A tryptophan on a loop near the start of the chain marks this site, alongside a strand rich in phenylalanine and arginine. The target is a bacterial DUF1850 domain-containing protein, possibly a single domain of it, and the binder is a 75-residue minibinder. All structures here are computed, and every verdict on binding is a prediction from them, not a measurement.

Target sequence: MKEFRFRPPARFWRPELFILWAILFLSTSGLSAASSDFGPRLVVSNFSTAEVITSLKVKIGDRFTIRYIHSVDKTPIFEEFRLDRDQGLVLEKTWFTMFGAGLGHWSGHGDLTQDADWITINNIEKPLGSFILRIGALNVGHTIIYHDQKINLSRLAPGVRALVEFKLW

Starting binder: QLDTTVQVDFSDEGVRVRIIFRDDNGNKLDIPLYFGKMFFEDDSRVSFNVNFGDYTLRVTIYSKDEDIYVRVEEI

A model of the two together, with the target as the first chain:
């Protein structure tokens, strides 16, 4: 084991006018009422009203990505989830260009690889079940990417607290 | 044998942390990382694994008592 210690200049610890933006993730294990649509679906709904914002047909074991622009750092963040029969949504991979506050639900474990400017954390394997997403404004651009489909949640429901969940029925 | 070098540059906007691993065979792994200033002000920590040849290395980066630490462990 080696440990390296760095003393920053005193002015580094005295931030002047930074506004902290936090992306709030709440893990919930809720089961929605049965839908009339058959087969597995990824459903995004208004958390307060249960109104469906979008719903797309998916396959068990598939992966999808949420892309957004970090509101403070103005850099893209990608989170890839696996659709698990037993655990629901499982965070598997995230990639970004810098470490900042509010990097989603990544708990600081996994395997780092790097290509050019991109840092990728692989093999995270964090089960979330479902989660609440505060859909950002259009400049944040929360977008679901699944195969060749892109669903811009920030265009559909900006500012909404949404429940993101994997429904088998 | 594993040789580890860590370079840290502080700026008004963030912290650049460069980790370089070298072995006895002349192989090198250069990991330039960038941290936003608010990462450390939020008392955050990250820990991740890096493969380099036959080594698996756990890197932990955090702040404590107004210092920034980079820990490297072979696992």
């Amino acid at each position: 084991m080696k440990e390296f210690r760095f003393r920053p200049p005193a002015r580094f610890w005295r931030p002047e006018l930074f506004i902290l933006w936090a992306i709030l993730f709440l893990s919930t294990s809720g089961l929605s009422a049965a839908s009339s649509d058959f087969g597995p679906r990824l459903v995004v709904s208004n958390f307060s009203t249960a109104e469906v914002i979008t719903s797309l047909k998916v396959k068990i074991g598939d992966r999808f990505t949420i892309r957004y622009i970090h509101s403070v750092d103005k850099t893209p963040i990608f989170e890839e989830f696996r659709l698990d029969r037993d655990q629901g949504l499982v965070l598997e991979k995230t990639w970004f260009t810098m470490f900042g506050a509010g990097l989603g639900h990544w708990s600081g474990h996994g395997d780092l690889t790097q290509d050019a400017d991109w840092i990728t954390i692989n093999n995270i394997e964090k089960p979330l079940g479902s989660f609440i997403l505060r859909i950002g404004a259009l400049n944040v651009g929360h977008t679901i990417i699944y195969h060749d489909q892109k669903i811009n949640l920030s265009r559909l429901a900006p500012g909404v607290r949404a429940l993101v969940e994997f429904k088998l029925w | 044998q594993l040789d580890t070098t860590v370079q840290v540059d502080f700026s008004d906007e963030g912290v650049r942390v460069r980790i370089i691993f070298r072995d006895d065979n002349g192989n090198k792994l250069d990991i330039p990382l960038y941290f936003g200033k608010m990462f450390f002000e939020d008392d955050s920590r990250v820990s991740f694994n890096v493969n380099f040849g036959d080594y698996t290395l756990r890197v932990t980066i955090y702040s404590k008592d107004e210092d920034i630490y980079v820990r490297v462990e072979e696992i």

Each design is compared with the parent, the best binder up to that point.

## Design 1: M38F

With M38F, predicted binding holds about steady. The binder's loop residue Met38 rests against target Phe18 and Leu20, whereas phenylalanine finds no lasting partner. Binder Lys37 also leaves target Phe12, while binder Arg58 meets target His109. The original contacts may contribute little, and the starting binder remains the parent.

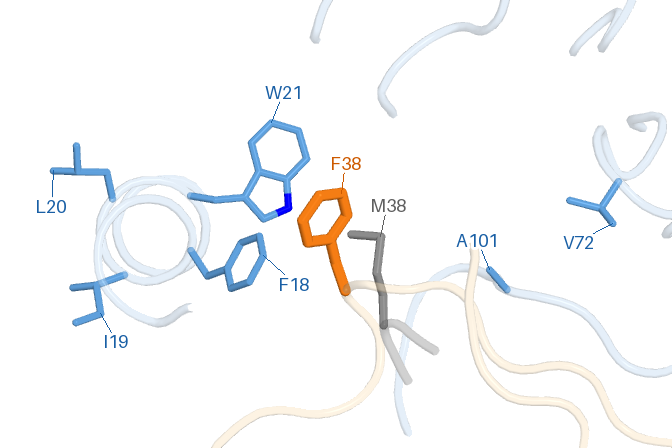
M38F near target Phe18, Leu20 and Trp21, with the old side chain gray, the new one orange and target residues blue. Throughout, dashed lines are the polar contacts of just the one model drawn; the text goes by what most predictions agree on, which may be fewer bonds.

## Design 2: R71S

R71S leaves the modeled interaction essentially undisturbed. On the binder's sixth strand, Arg71 lies against target Met1 and Glu3 and forms a salt bridge with the latter. Serine only grazes this region, so the charge pair appears dispensable. The parent stays.

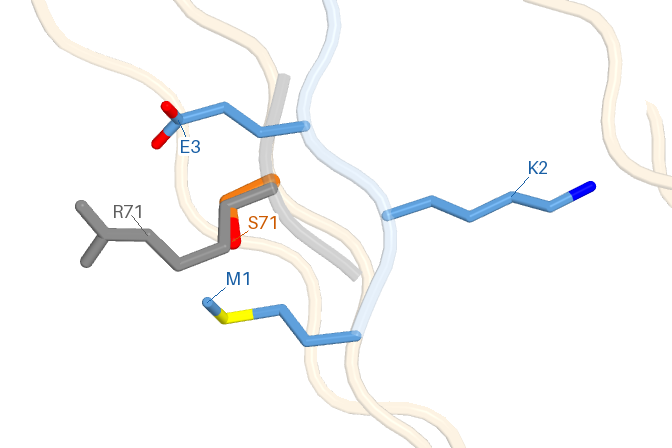
R71S beside target Met1, Lys2 and Glu3.

## Design 3: E66V

With E66V, affinity will probably stay put. The binder's loop residue Glu66 touches target Trp13 and hydrogen-bonds to it through its own backbone. Valine keeps that bond, which needs no particular side chain, and leans on target Arg7 instead. It is not adopted.

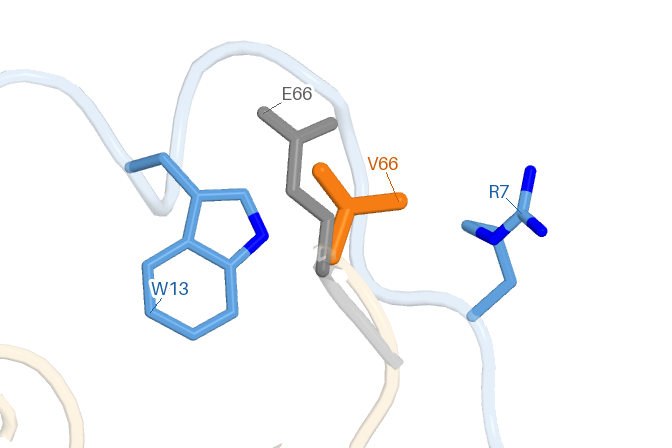
E66V with target Arg7 and Trp13.

## Design 4: F10V

The takeaway for F10V is little change in predicted binding. Phe10, on the binder's first strand, covers target Phe6, Arg7, Pro8, Pro9 and Phe12; the smaller valine reaches only the prolines and Phe12. Binder Ile68 moves from target Phe12 to Pro8, and the backbone of binder Glu66 bonds to target Arg7, which may compensate. The parent keeps phenylalanine.

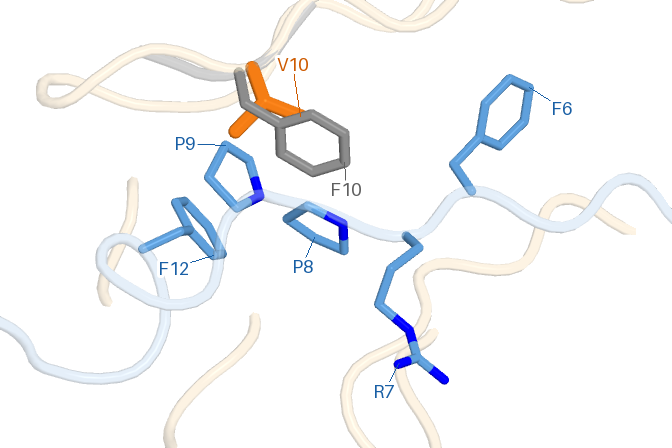
F10V against target Phe6, Arg7, Pro8, Pro9 and Phe12.

## Design 5: I68L

Due to I68L, the predicted interaction is undermined. Ile68, on the binder's sixth strand, pairs backbone to backbone with target Phe6 and touches Phe12. The leucine design has no reliable placement on the target. Isoleucine's β-branching favors strands and may support this pairing, so the parent retains it.

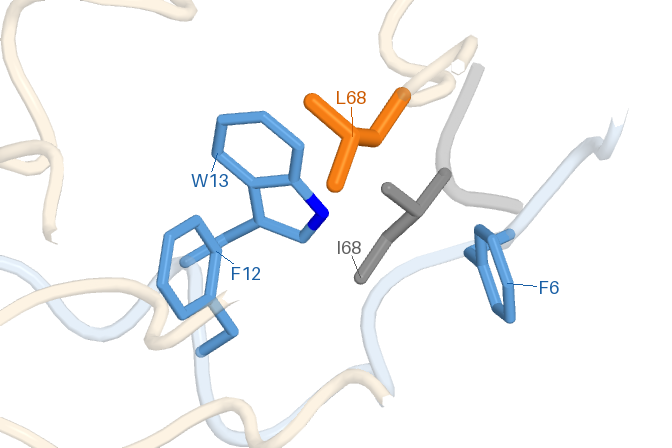
I68L near target Phe6, Phe12 and Trp13.

## Design 6: F48H

With F48H, affinity is expected to decrease. Phe48, on the binder's fourth strand, makes a nonpolar contact with target Leu112. Histidine is smaller and more polar, plausibly a poor partner for leucine, but the resulting complex is too uncertain to confirm this. The substitution is dropped.

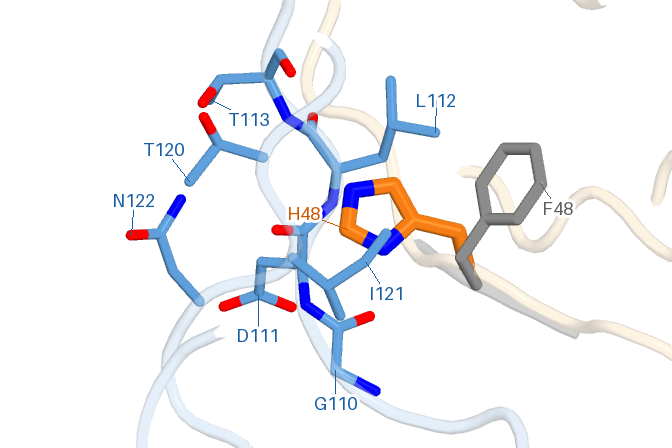
F48H laid onto the parent's pose, near target Asp111, Leu112 and Ile121.

## Design 7: V46I

For V46I, the prediction is that binding deteriorates. Val46, also on the fourth strand, sits against target Phe99 and Trp106. Isoleucine's extra carbon might crowd these rings or the binder's own fold, though no trustworthy arrangement emerges to show it. Valine stays.

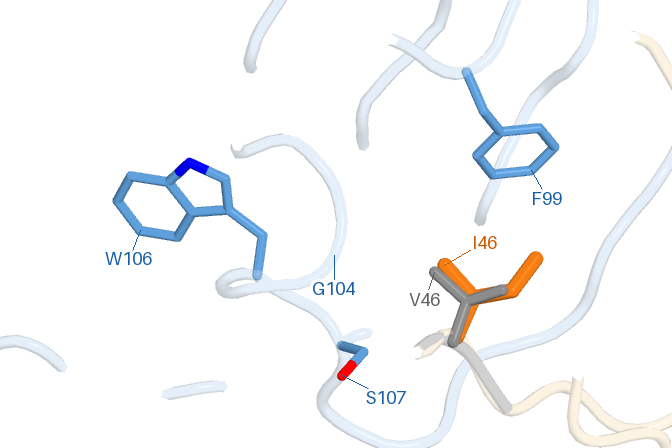
V46I near target Phe99 and Trp106.

## Design 8: F40L

F40L weakens the modeled interaction. The binder's loop residue Phe40 lies against target Trp13, and with leucine the binder's position becomes uncertain. A flat aromatic ring probably suits the tryptophan better than a branched chain does. The parent is unchanged.

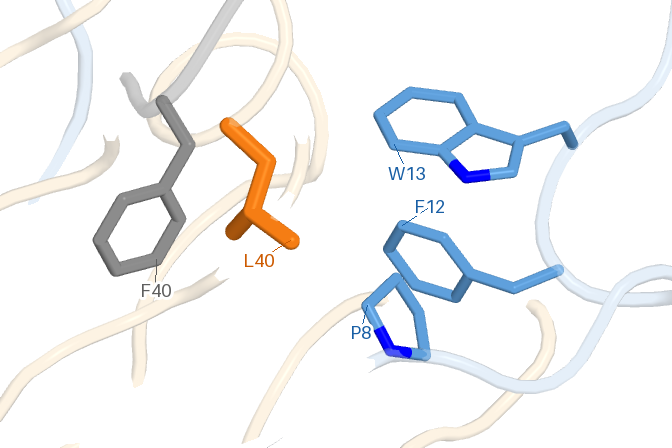
F40L with target Pro8, Phe12 and Trp13.

## Design 9: Y62F

With Y62F, expected affinity remains about the same. Tyr62, on the binder's fifth strand, hydrogen-bonds to target Glu3; lacking the hydroxyl, phenylalanine merely brushes it. Binder Glu41 gains contact with target Trp13. As with R71S, a polar link to Glu3 seems expendable, and the parent stands.

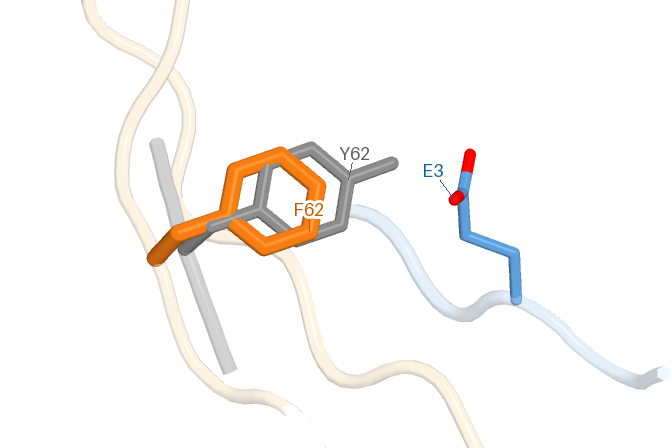
Y62F beside target Glu3.

## Design 10: M38L

The takeaway for M38L is that predicted binding improves greatly. The pose shifts: where binder Met38 meets target Phe18 and Leu20, leucine settles among target Phe81, Leu128 and Phe131. Binder Glu13 now touches target Tyr68 and hydrogen-bonds to the side chain and backbone of Ser71. Binder Pro32, Leu33 and Tyr34 give up their respective contacts with target Gln114, Phe99 and Met98.

Phenylalanine brings no such gain, so hydrophobicity alone seems insufficient. A compact, branched side chain may fit this pocket and favor the new arrangement. This design becomes the parent.

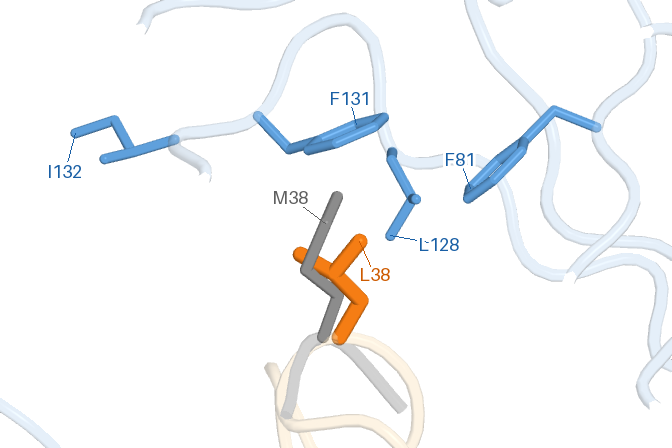
M38L among target Phe81, Leu128 and Phe131, with the old binder laid onto the new pose.

## Design 11: L38I

L38I leaves the predicted interaction much as it is. Isoleucine in this binder loop keeps leucine's contacts with target Phe81, Leu128 and Phe131 and also reaches Leu91. The pocket apparently accepts either branched shape, and leucine is carried forward.

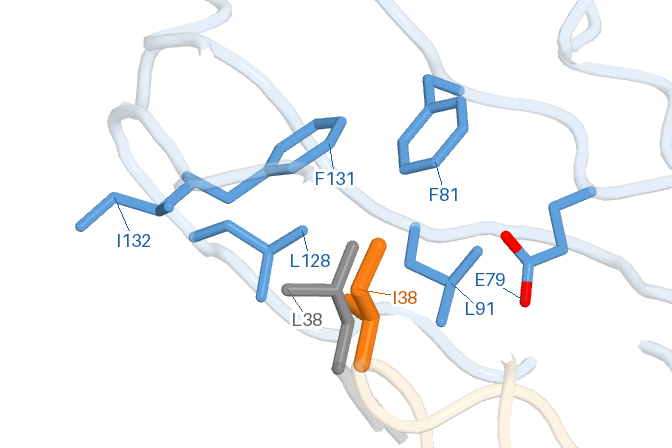
L38I among target Phe81, Leu91, Leu128 and Phe131.

## Design 12: D67N

With D67N, affinity is expected to fall sharply. Asp67, on the binder's sixth strand, forms salt bridges with target Arg5 and Arg7; neutral asparagine only rests against Arg5. The pose shifts, separating binder Glu13 from target Tyr68 and Ser71. Binder Asp12 pairs with target Arg11, and starting contacts with target Gln114 and Phe99 return. Since the two side chains are similar in size, the lost charge is the likely cause. Aspartate stays.

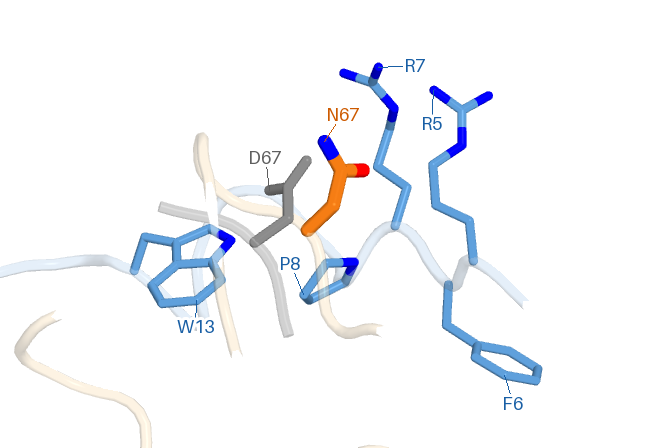
D67N with target Arg5, Arg7 and Trp13.

## Design 13: E41K

For E41K, predicted binding deteriorates. The binder's loop residue Glu41 hydrogen-bonds through its backbone to target Lys126, whereas lysine ends up just skimming target Leu20. The pose shifts, binder Glu13 loses its partners, and binder Pro32, Leu33 and Tyr34 regain starting contacts. A backbone bond does not itself require glutamate, but a positive charge near Lys126 may repel the loop. The parent keeps Glu41.

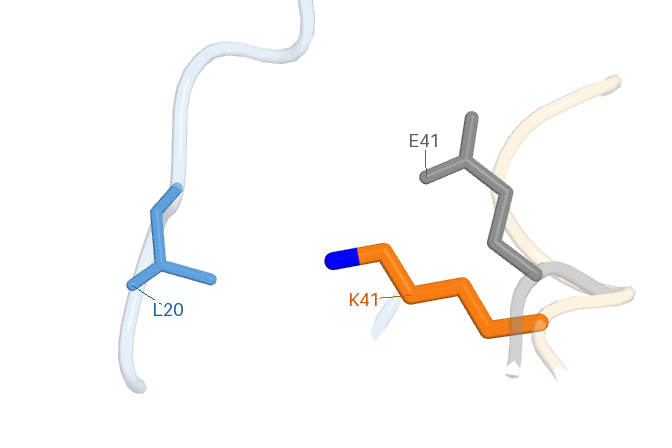
E41K near target Leu20, with the old binder laid onto the new pose.

## Design 14: P32I

Due to P32I, the modeled interaction is reinforced. Pro32, on the binder's third strand, touches target Met98, while isoleucine lies against Phe99. Isoleucine offers more nonpolar surface and restores a backbone NH, either of which could help in a strand.

The pose shifts again, so the benefit may be spread out. Binder Asp12 meets target Arg134, and binder Glu13 adds contact with target His70 and a backbone bond to Tyr68. Binder Glu41 and Ser44 lose hydrogen bonds to target Lys126, and binder Phe48 leaves target Leu112. This design is the new parent.

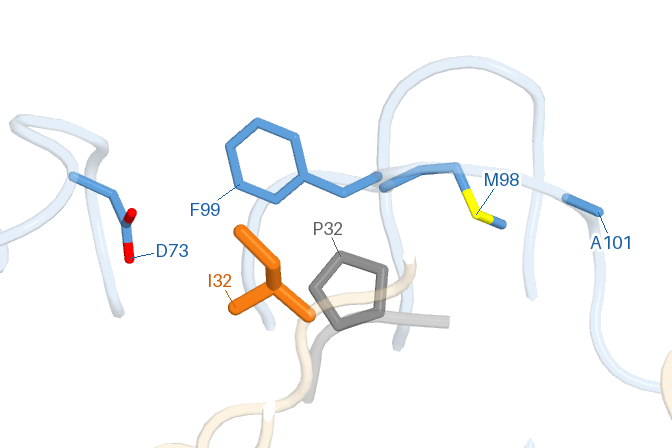
P32I near target Met98 and Phe99.

## Design 15: F39Y

With F39Y, affinity will probably increase. The binder's loop residue Phe39 nestles against target His109, Ile121 and Ile124. Tyrosine preserves that packing and adds a hydrogen bond to the His109 backbone, a plausible source of the gain.

Elsewhere, binder Tyr34 bonds to target Thr75, and binder Asp42 and Ser63 reach target Trp13. Binder Glu13, Arg45 and Arg58 lose hydrogen bonds to target Tyr68, His109 and Ser107, respectively. The substitution is kept.

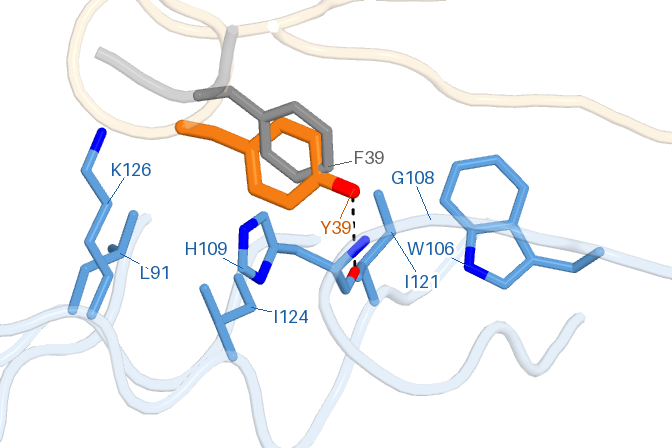
F39Y with target His109, Ile121 and Ile124.

## The resulting binder

The best design overall is P32I+M38L+F39Y. Its predicted binding is far better than the starting binder's, and its interface is modeled with confidence.

Final binder: QLDTTVQVDFSDEGVRVRIIFRDDNGNKLDIILYFGKLYFEDDSRVSFNVNFGDYTLRVTIYSKDEDIYVRVEEI

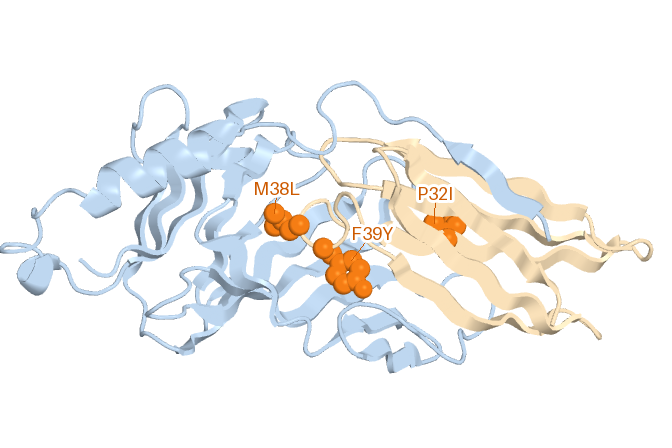
The whole final complex, with the target pale blue, the binder pale orange and side chains that differ from the start as orange spheres.

## What this target wants

The predictions favor a binder whose sixth strand pairs with the target backbone at Lys2, Phe4 and Phe6, with Asp67 facing target Arg5 and Arg7 and isoleucine at binder position 68. They also favor leucine or isoleucine at binder position 38, against target Phe81, Leu128 and Phe131. Binder position 39 does best with tyrosine, which both packs and bonds to target His109, and position 32 with isoleucine against target Phe99.

Binder Phe40 against target Trp13, and Val46 and Phe48 against target Trp106, are worth preserving, though they were varied only in the starting pose. Binder Glu13 at target Ser71 accompanies the better designs but was never substituted. Binder positions 10, 62, 66 and 71 each tolerate the one substitution tried in the starting pose.

The predictions argue against neutralizing binder Asp67 or placing lysine at position 41, where the final glutamate forms a salt bridge with target Lys126. They also caution against assuming that similar side chains are interchangeable, since I68L, V46I, F40L and F48H each weaken modeled binding.